# Tuning an antibody Fv against a Maritalea Lrp/AsnC family transcriptional regulator

The target is an Lrp/AsnC family transcriptional regulator from Maritalea: MTTCVFVQLRCHPGKTYEVADAIYEREITSELYSTSGDFDLLMKIYIPDGEDVGMFINDHIVDIPGISRSLTTLTFKAF

The starting heavy chain (HC) and light chain (LC), each numbered sequentially: VH: EVQLQQSGAELVKPGASVKLSCKASGYTSNEVLMHWVKQRPGRGLEWIGRINLLIEFAKYNEKFKSKATLTVDKPSSTAYMQLSSLTSEDSAVYYCARKDTFPKTKSYYWGQGTTLTVSS VL: QAVVTQESALTTSPGETVTLTCRSSTGAVNRYNYANWVQEKPDHLFTGLIGGMLSRRPGVPARFSGSLIGNKAALTITGAQTEDEAIYFCALRIEDENVFGGGTKLTVL

Predicted structure:
């Protein structure tokens, strides 16, 4: 069973498209949107069974050049 | 369903250039990367590169950086690969391929391939 | 240039379990290599089976599974069927490039 999480990303000015491209290349997101407000991107991802959510995010997302801030939202149940 | 329709077979002379096309149709996918792959008989598959169809950002296998140029025409949803300075080593079948990223979705979609023959 | 190595051929029988492997010349295969598995059937019919997170693609039969075993990526077919006779390629991400293996021809007799 995979765990569904949402990740919001704030990107450095002018870097949003490069960050989005890097996210697509890593084959980790099921959905990716540009957003208004305090964040620039919203990701929906499924964490593989047995993976630590924090480590997965750090290993695959946080090291992408151009990200200034991230916020991970865990989910418990889909309705 | 997503279908990738590639351009027809090409017969070209050494030293020339050729532009191959890959048109996507019938899809509502979030996946925006179009990959290009070379297959020579008995030699397996080689990844040439990929282009982001939305922002037109391409990345290449270093081996193909001076050989291939990837572009896209957004209005027609058509990706292109131009191969330059053709030699007999460029004779191959070339595929475009893409992945649908929705969780309920289809496997990688591969085009039917375009046969390129470089001959004197 | 990195080389990705697969068995050239394997033979199995219907109902048997068979495992195909995929090795990198640059080191042990791990989760950062995003191993992908693709099936080629006659008339250049390519089907993606396993994505880079070792998950089975939608619509792919449950008998196909991806894993990491030792230093290699592995594709396991649990209960092989005659229609599984095909060529299987793996691709690994190595230094921002994708590198295909030479392909494994699976014969099901």
């Amino acid at each position: 069973m995979t765990t569904c999480v949402f990740v919001q990303l704030r990107c450095h000015p002018g870097k949003t498209y490069e960050v989005a491209d890097a996210i697509y290349e890593r084959e980790i997101t099921s959905e990716l949107y540009s957003t208004s407000g305090d964040f620039d991107l919203l990701m929906k991802i499924y964490i593989p069974d047995g993976e630590d959510v924090g480590m997965f995010i750090n290993d695959h997302i946080v090291d992408i050049p151009g990200i200034s801030r991230s916020l991970t939202t865990l989910t418990f149940k889909a309705f | 369903e997503v279908q990738l329709q590639q351009s027809g077979a090409e017969l070209v002379k050494p030293g020339a250039s050729v532009k191959l096309s890959c048109k996507a149709s019938g899809y509502t996918s979030n996946e925006v990367l179009m990959h290009w792959v070379k297959q020579r008989p008995g030699r397996g598959l080689e990844w040439i590169g990929r282009i982001n169809l939305l922002i037109e950002f391409a990345k290449y296998n270093e081996k193909f950086k001076s050989k291939a140029t990837l572009t896209v025409d957004k209005p027609s949803s058509t990706a292109y690969m131009q191969l330059s300075s053709l030699t007999s080593e460029d004779s191959a079948v070339y595929y475009c391929a893409r992945k649908d990223t929705f969780p309920k979705t289809k496997s990688y979609y591969w085009g039917q391939g375009t046969t390129l023959t470089v001959s004197s | 240039q990195a080389v990705v190595t697969q068995e050239s051929a394997l033979t199995t029988s219907p109902g048997e379990t068979v495992t195909l492997t995929c090795r990198s010349s640059t080191g042990a295969v791990n989760r950062y290599n995003y191993a992908n598995w693709v099936q080629e059937k006659p008339d250049h019919l390519f089907t993606g089976l396993i994505g880079g997170m070792l998950s089975r693609r939608p619509g792919v039969p449950a008998r196909f599974s991806g894993s990491l075993i030792g230093n290699k990526a592995a594709l396991t077919i649990t209960g092989a069927q005659t229609e599984d006779e095909a060529i299987y390629f793996c691709a690994l991400r190595i230094e921002d490039e994708n590198v295909f293996g030479g392909g494994t021809k699976l014969t099901v007799l």

All structures and outcomes here are computed predictions, untested by experiment.

## Candidate 1

Does LC G52H make the starting design a better predicted binder? No, it is about the same.

In CDR-L2, LC Gly52 hydrogen bonds to target Glu27 through its backbone. Histidine instead rests against Glu27 and bonds to that residue's backbone, apparently an even trade. The starting design remains the template, the best design so far, on which each candidate is built.

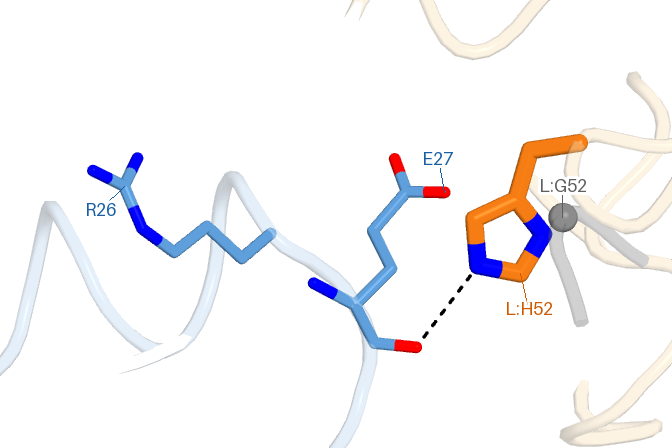
LC G52H near target Arg26 and Glu27, with the old residue gray, the new one orange and the target blue. Dashes in these pictures mark polar contacts in a single prediction; only those that persist from model to model count as bonds in the text.

## Candidate 2

Does HC F57I/K99R/P103A with LC Y32A give better affinity than the template has? Yes, better predicted affinity.

HC Ile57 still touches target Asp21, and HC Arg99 keeps the salt bridge to target Glu27. HC Ala103 lets go of target Tyr46, while LC Ala32 gives up a hydrogen bond to target Asp59. Nearby, HC Ile55 gains packing on target Ala20 and Tyr24. No single mutation can take the credit, and all four enter the template.

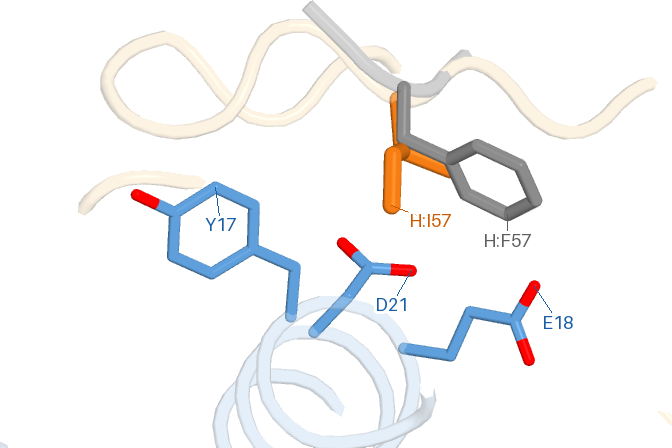
HC F57I beside target Tyr17, Glu18 and Asp21.

## Candidate 3

What is the effect of HC I57V/F102L on binding? It is unfavourable: predicted binding suffers.

HC Val57 in CDR-H2 no longer reaches target Asp21, and HC Leu102 in CDR-H3 only grazes target Ser30, where phenylalanine packed. The smaller side chains probably fit too loosely, so neither is kept.

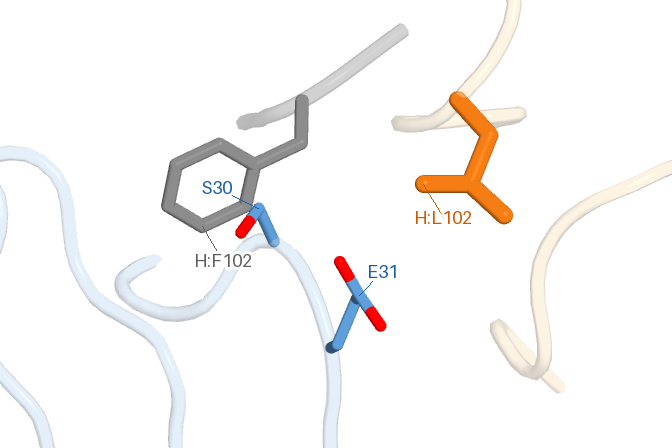
HC F102L near target Ser30 and Glu31, with the old binder laid onto the new pose.

## Candidate 4

Does HC I55L give the target a stronger partner than the template? Yes, a stronger one is predicted.

This CDR-H2 residue stays against target Tyr17, Ala20 and Asp21 but leaves Tyr24, while HC Ile57 picks up target Tyr17. Leucine branches farther from the backbone, which may seat the loop better on the helix. It joins the template.

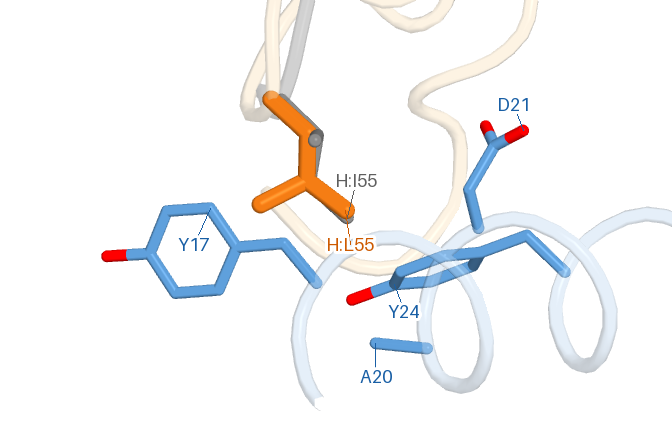
HC I55L among target Tyr17, Ala20, Asp21 and Tyr24.

## Candidate 5

Does LC Y34K make this a better binder? No, it is modelled as a worse one.

LC Tyr34 in CDR-L1 lies against target Arg26, Glu27 and His60, hydrogen bonding to the histidine. Lysine gains a salt bridge to Glu27 but abandons His60, and LC Asn36 and Gly52 lose their hydrogen bonds to target Glu27. The new charge seems a poor exchange for that network, and tyrosine stays.

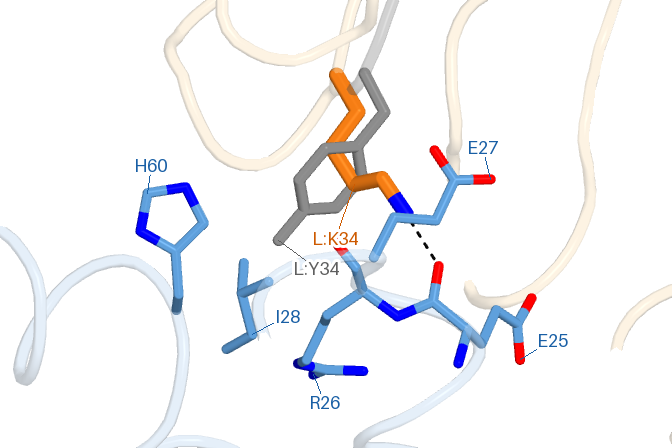
LC Y34K with target Glu25, Arg26, Glu27 and His60.

## Candidate 6

Does HC R99K with LC G52E improve on the template's affinity? No, computed affinity is far poorer.

HC Lys99 preserves the salt bridge to target Glu27. LC Glu52, however, replaces glycine's backbone hydrogen bond with a negative charge beside that same glutamate. Repulsion is a likely cause, though the lysine may contribute. Both are dropped.

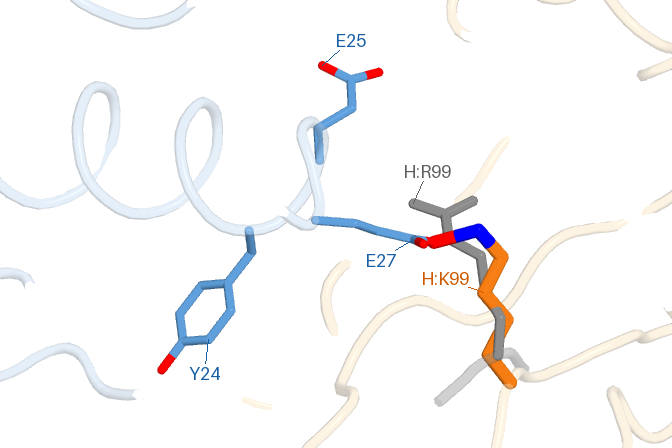
HC R99K near target Tyr24, Glu25 and Glu27.

## Candidate 7

How does HC K59Y affect binding? Very unfavourably: predicted binding falls sharply.

HC Lys59 in CDR-H2 forms a salt bridge with target Glu25, whereas tyrosine finds no lasting contact. A positive charge probably suits this acidic helix better than a neutral ring, and the template keeps lysine.

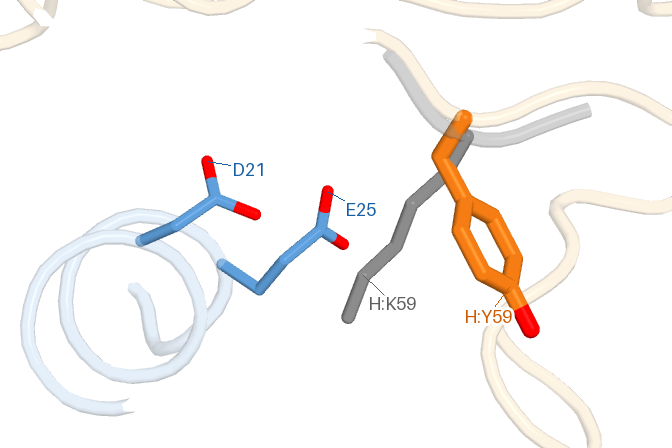
HC K59Y with target Asp21 and Glu25.

## Candidate 8

Does HC R50N offer the target a stronger partner? No, a much weaker one is expected.

HC Arg50 in CDR-H2 pairs with both Asp21 and Glu25 of the target. Short, neutral asparagine presumably cannot replace those salt bridges, though the resulting complex is too uncertain to inspect. Arginine stays.

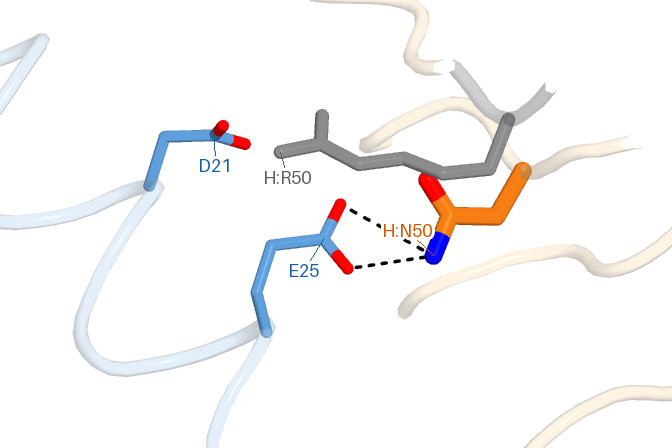
HC R50N with target Asp21 and Glu25.

## Candidate 9

Does HC V32A/N52Q/I57Y with LC Y34E make a better binder? No, the prediction is far worse.

HC Ala32 loses target Tyr24, HC Gln52 loses the hydrogen bond to target Asp21, and HC Tyr57 trades target Tyr17 for Glu18. LC Glu34 retains none of tyrosine's contacts with target Arg26, Glu27 and His60. The losses may add up across both chains, and the set is discarded.

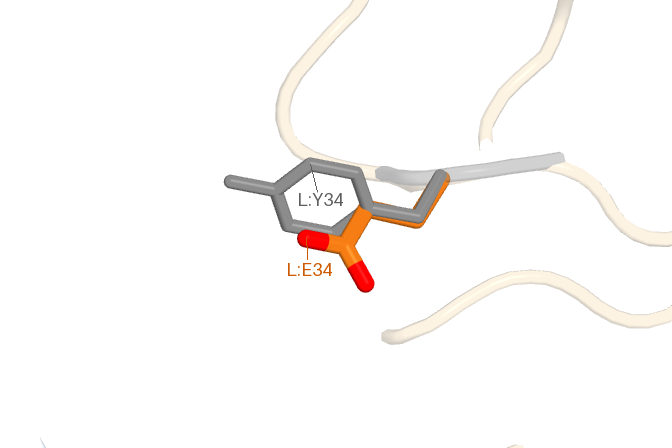
LC Y34E, with the old binder laid onto the new pose and no target residue close enough to draw.

## Candidate 10

Does HC R50L with LC R31Y raise affinity above the template's? No, predicted affinity is much poorer.

The two arginines form salt bridges, HC Arg50 with target Asp21 and Glu25, and LC Arg31 with target Glu51. Without them, the binder cannot be placed reliably. Candidate 8 suggests that losing HC Arg50 could be enough. The template stands.

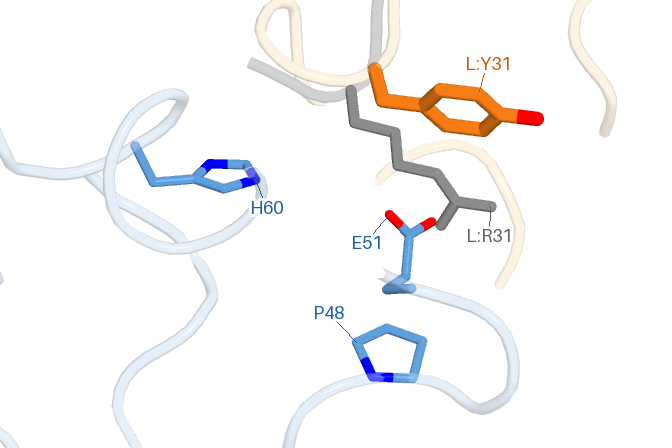
LC R31Y near target Pro48, Glu51 and His60, with the variant laid onto the earlier pose.

## Candidate 11

What does HC L55F with LC Y34E/N36Q/G52L do to binding? The effect is unfavourable: modelled binding suffers.

HC Phe55 adds contact with target Tyr24, and LC Glu34 pairs with target Arg26. Yet the hydrogen bonds from LC Tyr34 to target His60, and from LC Asn36 and Gly52 to target Glu27, all disappear. These losses plausibly outweigh the gains, and nothing is kept.

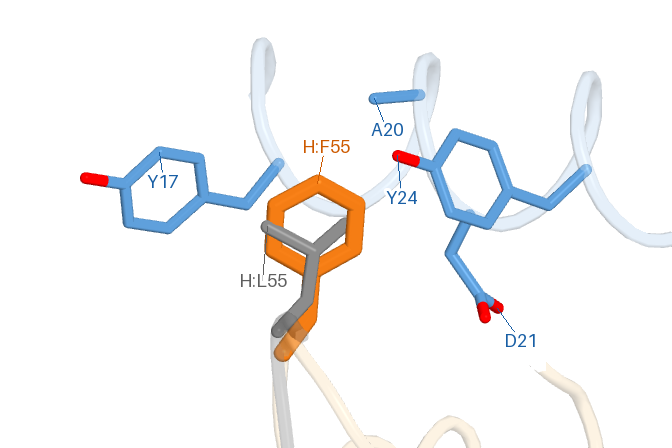
HC L55F among target Tyr17, Ala20, Asp21 and Tyr24.

## Candidate 12

Does HC I57V/R99K/F102W with LC M53F yield a stronger partner? No, a far weaker one is predicted.

HC Val57 only brushes target Asp21, and HC Trp102 loses target Ile28 and Ser30. HC Lys99 still pairs with target Glu27. LC Phe53 trades target His60 for Glu27, perhaps crowding it, since LC Asn36 and Gly52 stop bonding there. The causes cannot be separated, and the template is unchanged.

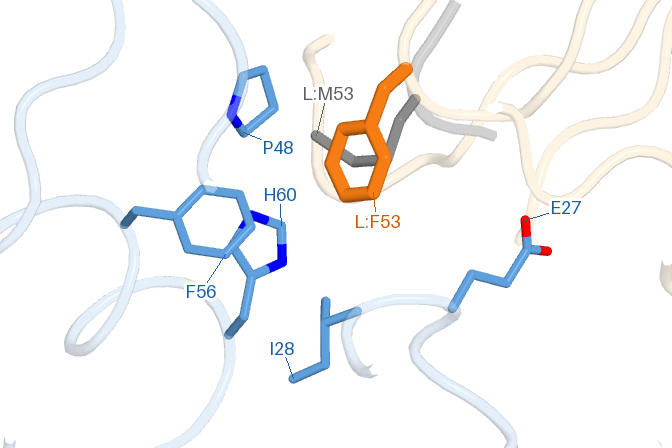
LC M53F with target Glu27, Ile28, Pro48, Phe56 and His60.

## Candidate 13

Does LC R93L make this a better binder? Yes, it is predicted to.

LC Arg93 in CDR-L3 forms a salt bridge with target Glu25 but also sits near the positive target Arg26. Leucine scarcely touches either. Relief of repulsion probably explains the gain, which comes even though HC Lys59 also loses its bridge to target Glu25. Leucine enters the template.

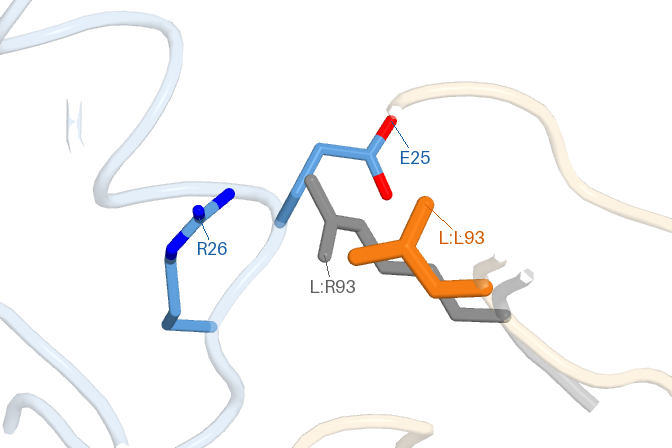
LC R93L beside target Glu25 and Arg26.

## Candidate 14

Does HC L55T/I57P with LC R31L/N98Q bring better affinity? No, expected affinity is far poorer.

In the template, HC Leu55 and Ile57 cover target Tyr17 and Asp21, LC Arg31 pairs with target Glu51, and LC Asn98 skims target Glu25. The candidate has no dependable structure, so disruption of CDR-H2 by threonine and proline is only a guess. None is carried forward.

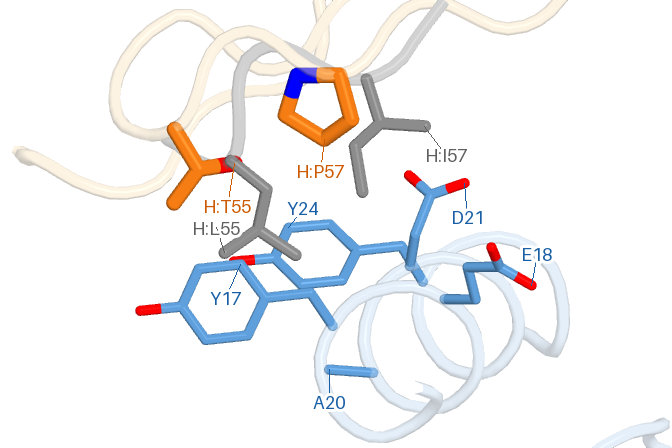
HC L55T/I57P near target Tyr17, Ala20 and Asp21, with the variant laid onto the earlier pose.

## Candidate 15

What effect does LC R31T/L93F have? A favourable one: predicted binding improves.

LC Thr31 exchanges the salt bridge to target Glu51 for a hydrogen bond to target His60. LC Phe93 lies against target Glu25 and Arg26, plausibly filling space without restoring repulsion, and HC Lys59 regains its salt bridge. The mutations share the credit and both join the template.

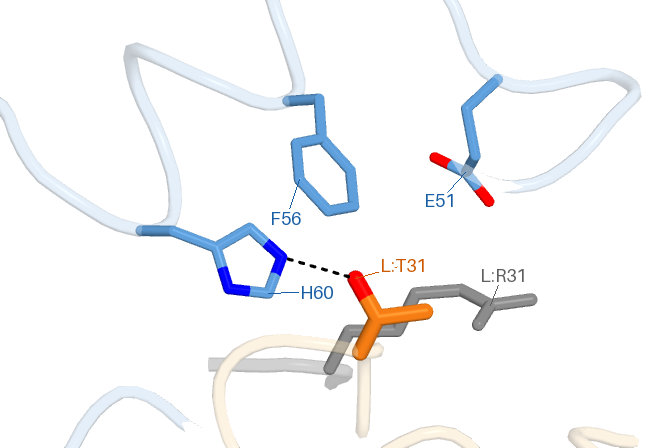
LC R31T with target Glu51, Phe56 and His60.

## Candidate 16

Does LC M53T/N98W give the target a stronger partner? No, it is computed to be weaker.

LC Met53 reaches a largely hydrophobic patch of target Ile28, Pro48, Phe56 and His60, which the shorter threonine misses. LC Trp98 adds contact with target Glu27, apparently too little to compensate. Neither is adopted.

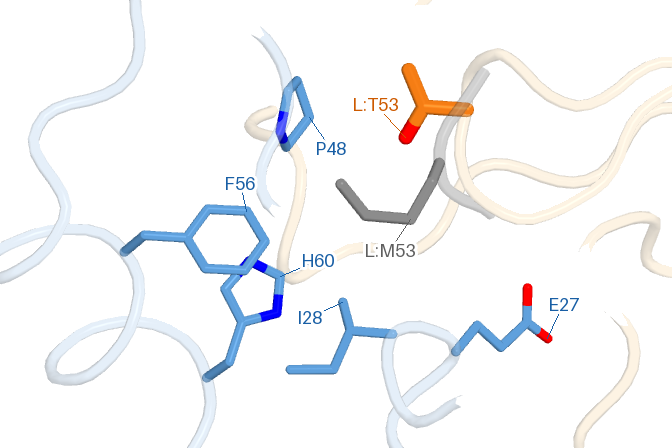
LC M53T near target Ile28, Pro48, Phe56 and His60.

## Candidate 17

Does HC N52L/T101I with LC Y34P/N36I produce a better binder? No, a far worse one is predicted.

HC Ile101 keeps threonine's contact with target Tyr24. The other mutations each remove a hydrogen bond: HC Asn52 to target Asp21, LC Tyr34 to target His60, and LC Asn36 to target Glu27. Nonpolar replacements probably leave those polar groups poorly satisfied. The template stands.

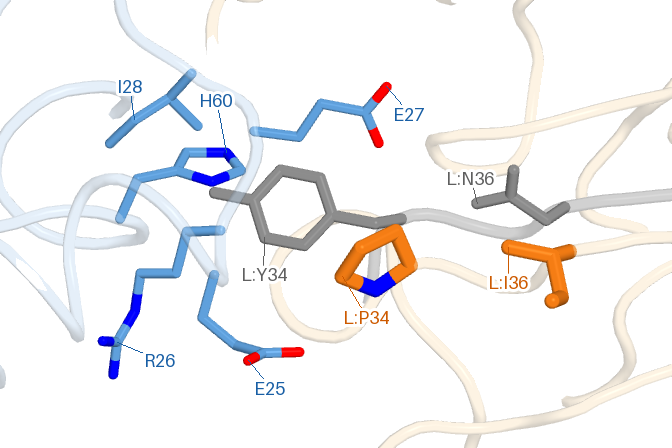
LC Y34P/N36I with target Arg26, Glu27 and His60.

## Candidate 18

Does HC T101L with LC N98W give better affinity than the template has? No, poorer predicted affinity.

HC Thr101 in CDR-H3 rests on target Tyr24. Leucine loses that contact, as does HC Asn52, while LC Trp98 again touches target Glu27. Looser packing may be responsible, but the tryptophan could also carry a cost. Both are left out.

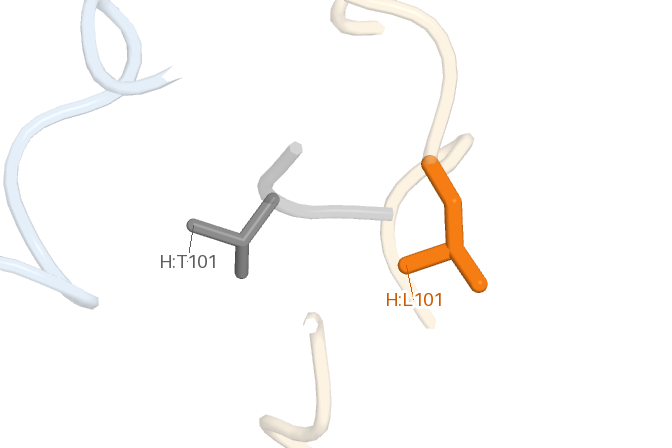
HC T101L, with the old binder laid onto the new pose and no target residue close enough to draw.

## What this target wants

Candidate 15 is the best overall, with far better predicted binding than the start. It carries HC I55L/F57I/K99R/P103A and LC R31T/Y32A/R93F.

Its sequence: VH: EVQLQQSGAELVKPGASVKLSCKASGYTSNEVLMHWVKQRPGRGLEWIGRINLLLEIAKYNEKFKSKATLTVDKPSSTAYMQLSSLTSEDSAVYYCARRDTFAKTKSYYWGQGTTLTVSS VL: QAVVTQESALTTSPGETVTLTCRSSTGAVNTANYANWVQEKPDHLFTGLIGGMLSRRPGVPARFSGSLIGNKAALTITGAQTEDEAIYFCALFIEDENVFGGGTKLTVL

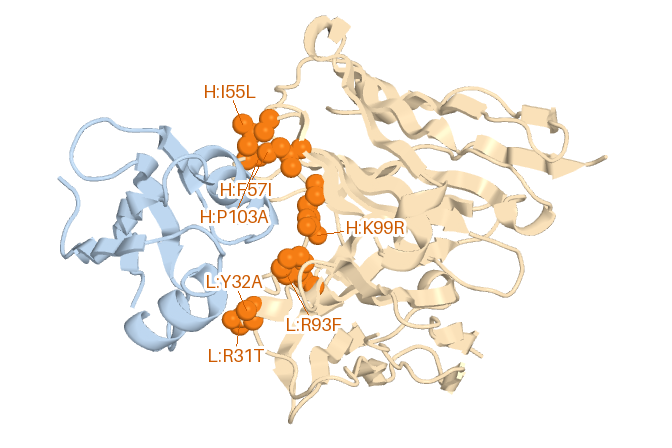
The final complex, with the target pale blue, the binder pale orange and the changed side chains as orange spheres.

The predictions favor positive charge facing the target's acidic helix at Asp21 and Glu25, with single mutations supporting both HC Arg50 and Lys59. Around target Glu27 and His60, they favor a polar network of HC Arg99 and LC Thr31, Tyr34, Asn36 and Gly52. The tyrosine has the most direct support, and histidine is tolerated at LC 52.

For packing, they favor leucine over isoleucine at HC 55 and an uncharged, hydrophobic side chain at LC 93, beside target Arg26. Combined mutations suggest, less firmly, keeping HC Asn52, Ile57 and Thr101 on the helix, HC Phe102 against target Ser30, and LC Met53 on its hydrophobic patch.

They argue against putting like charges beside target Arg26 or Glu27, shortening side chains that reach these surfaces, and trading established hydrogen bonds for bulk.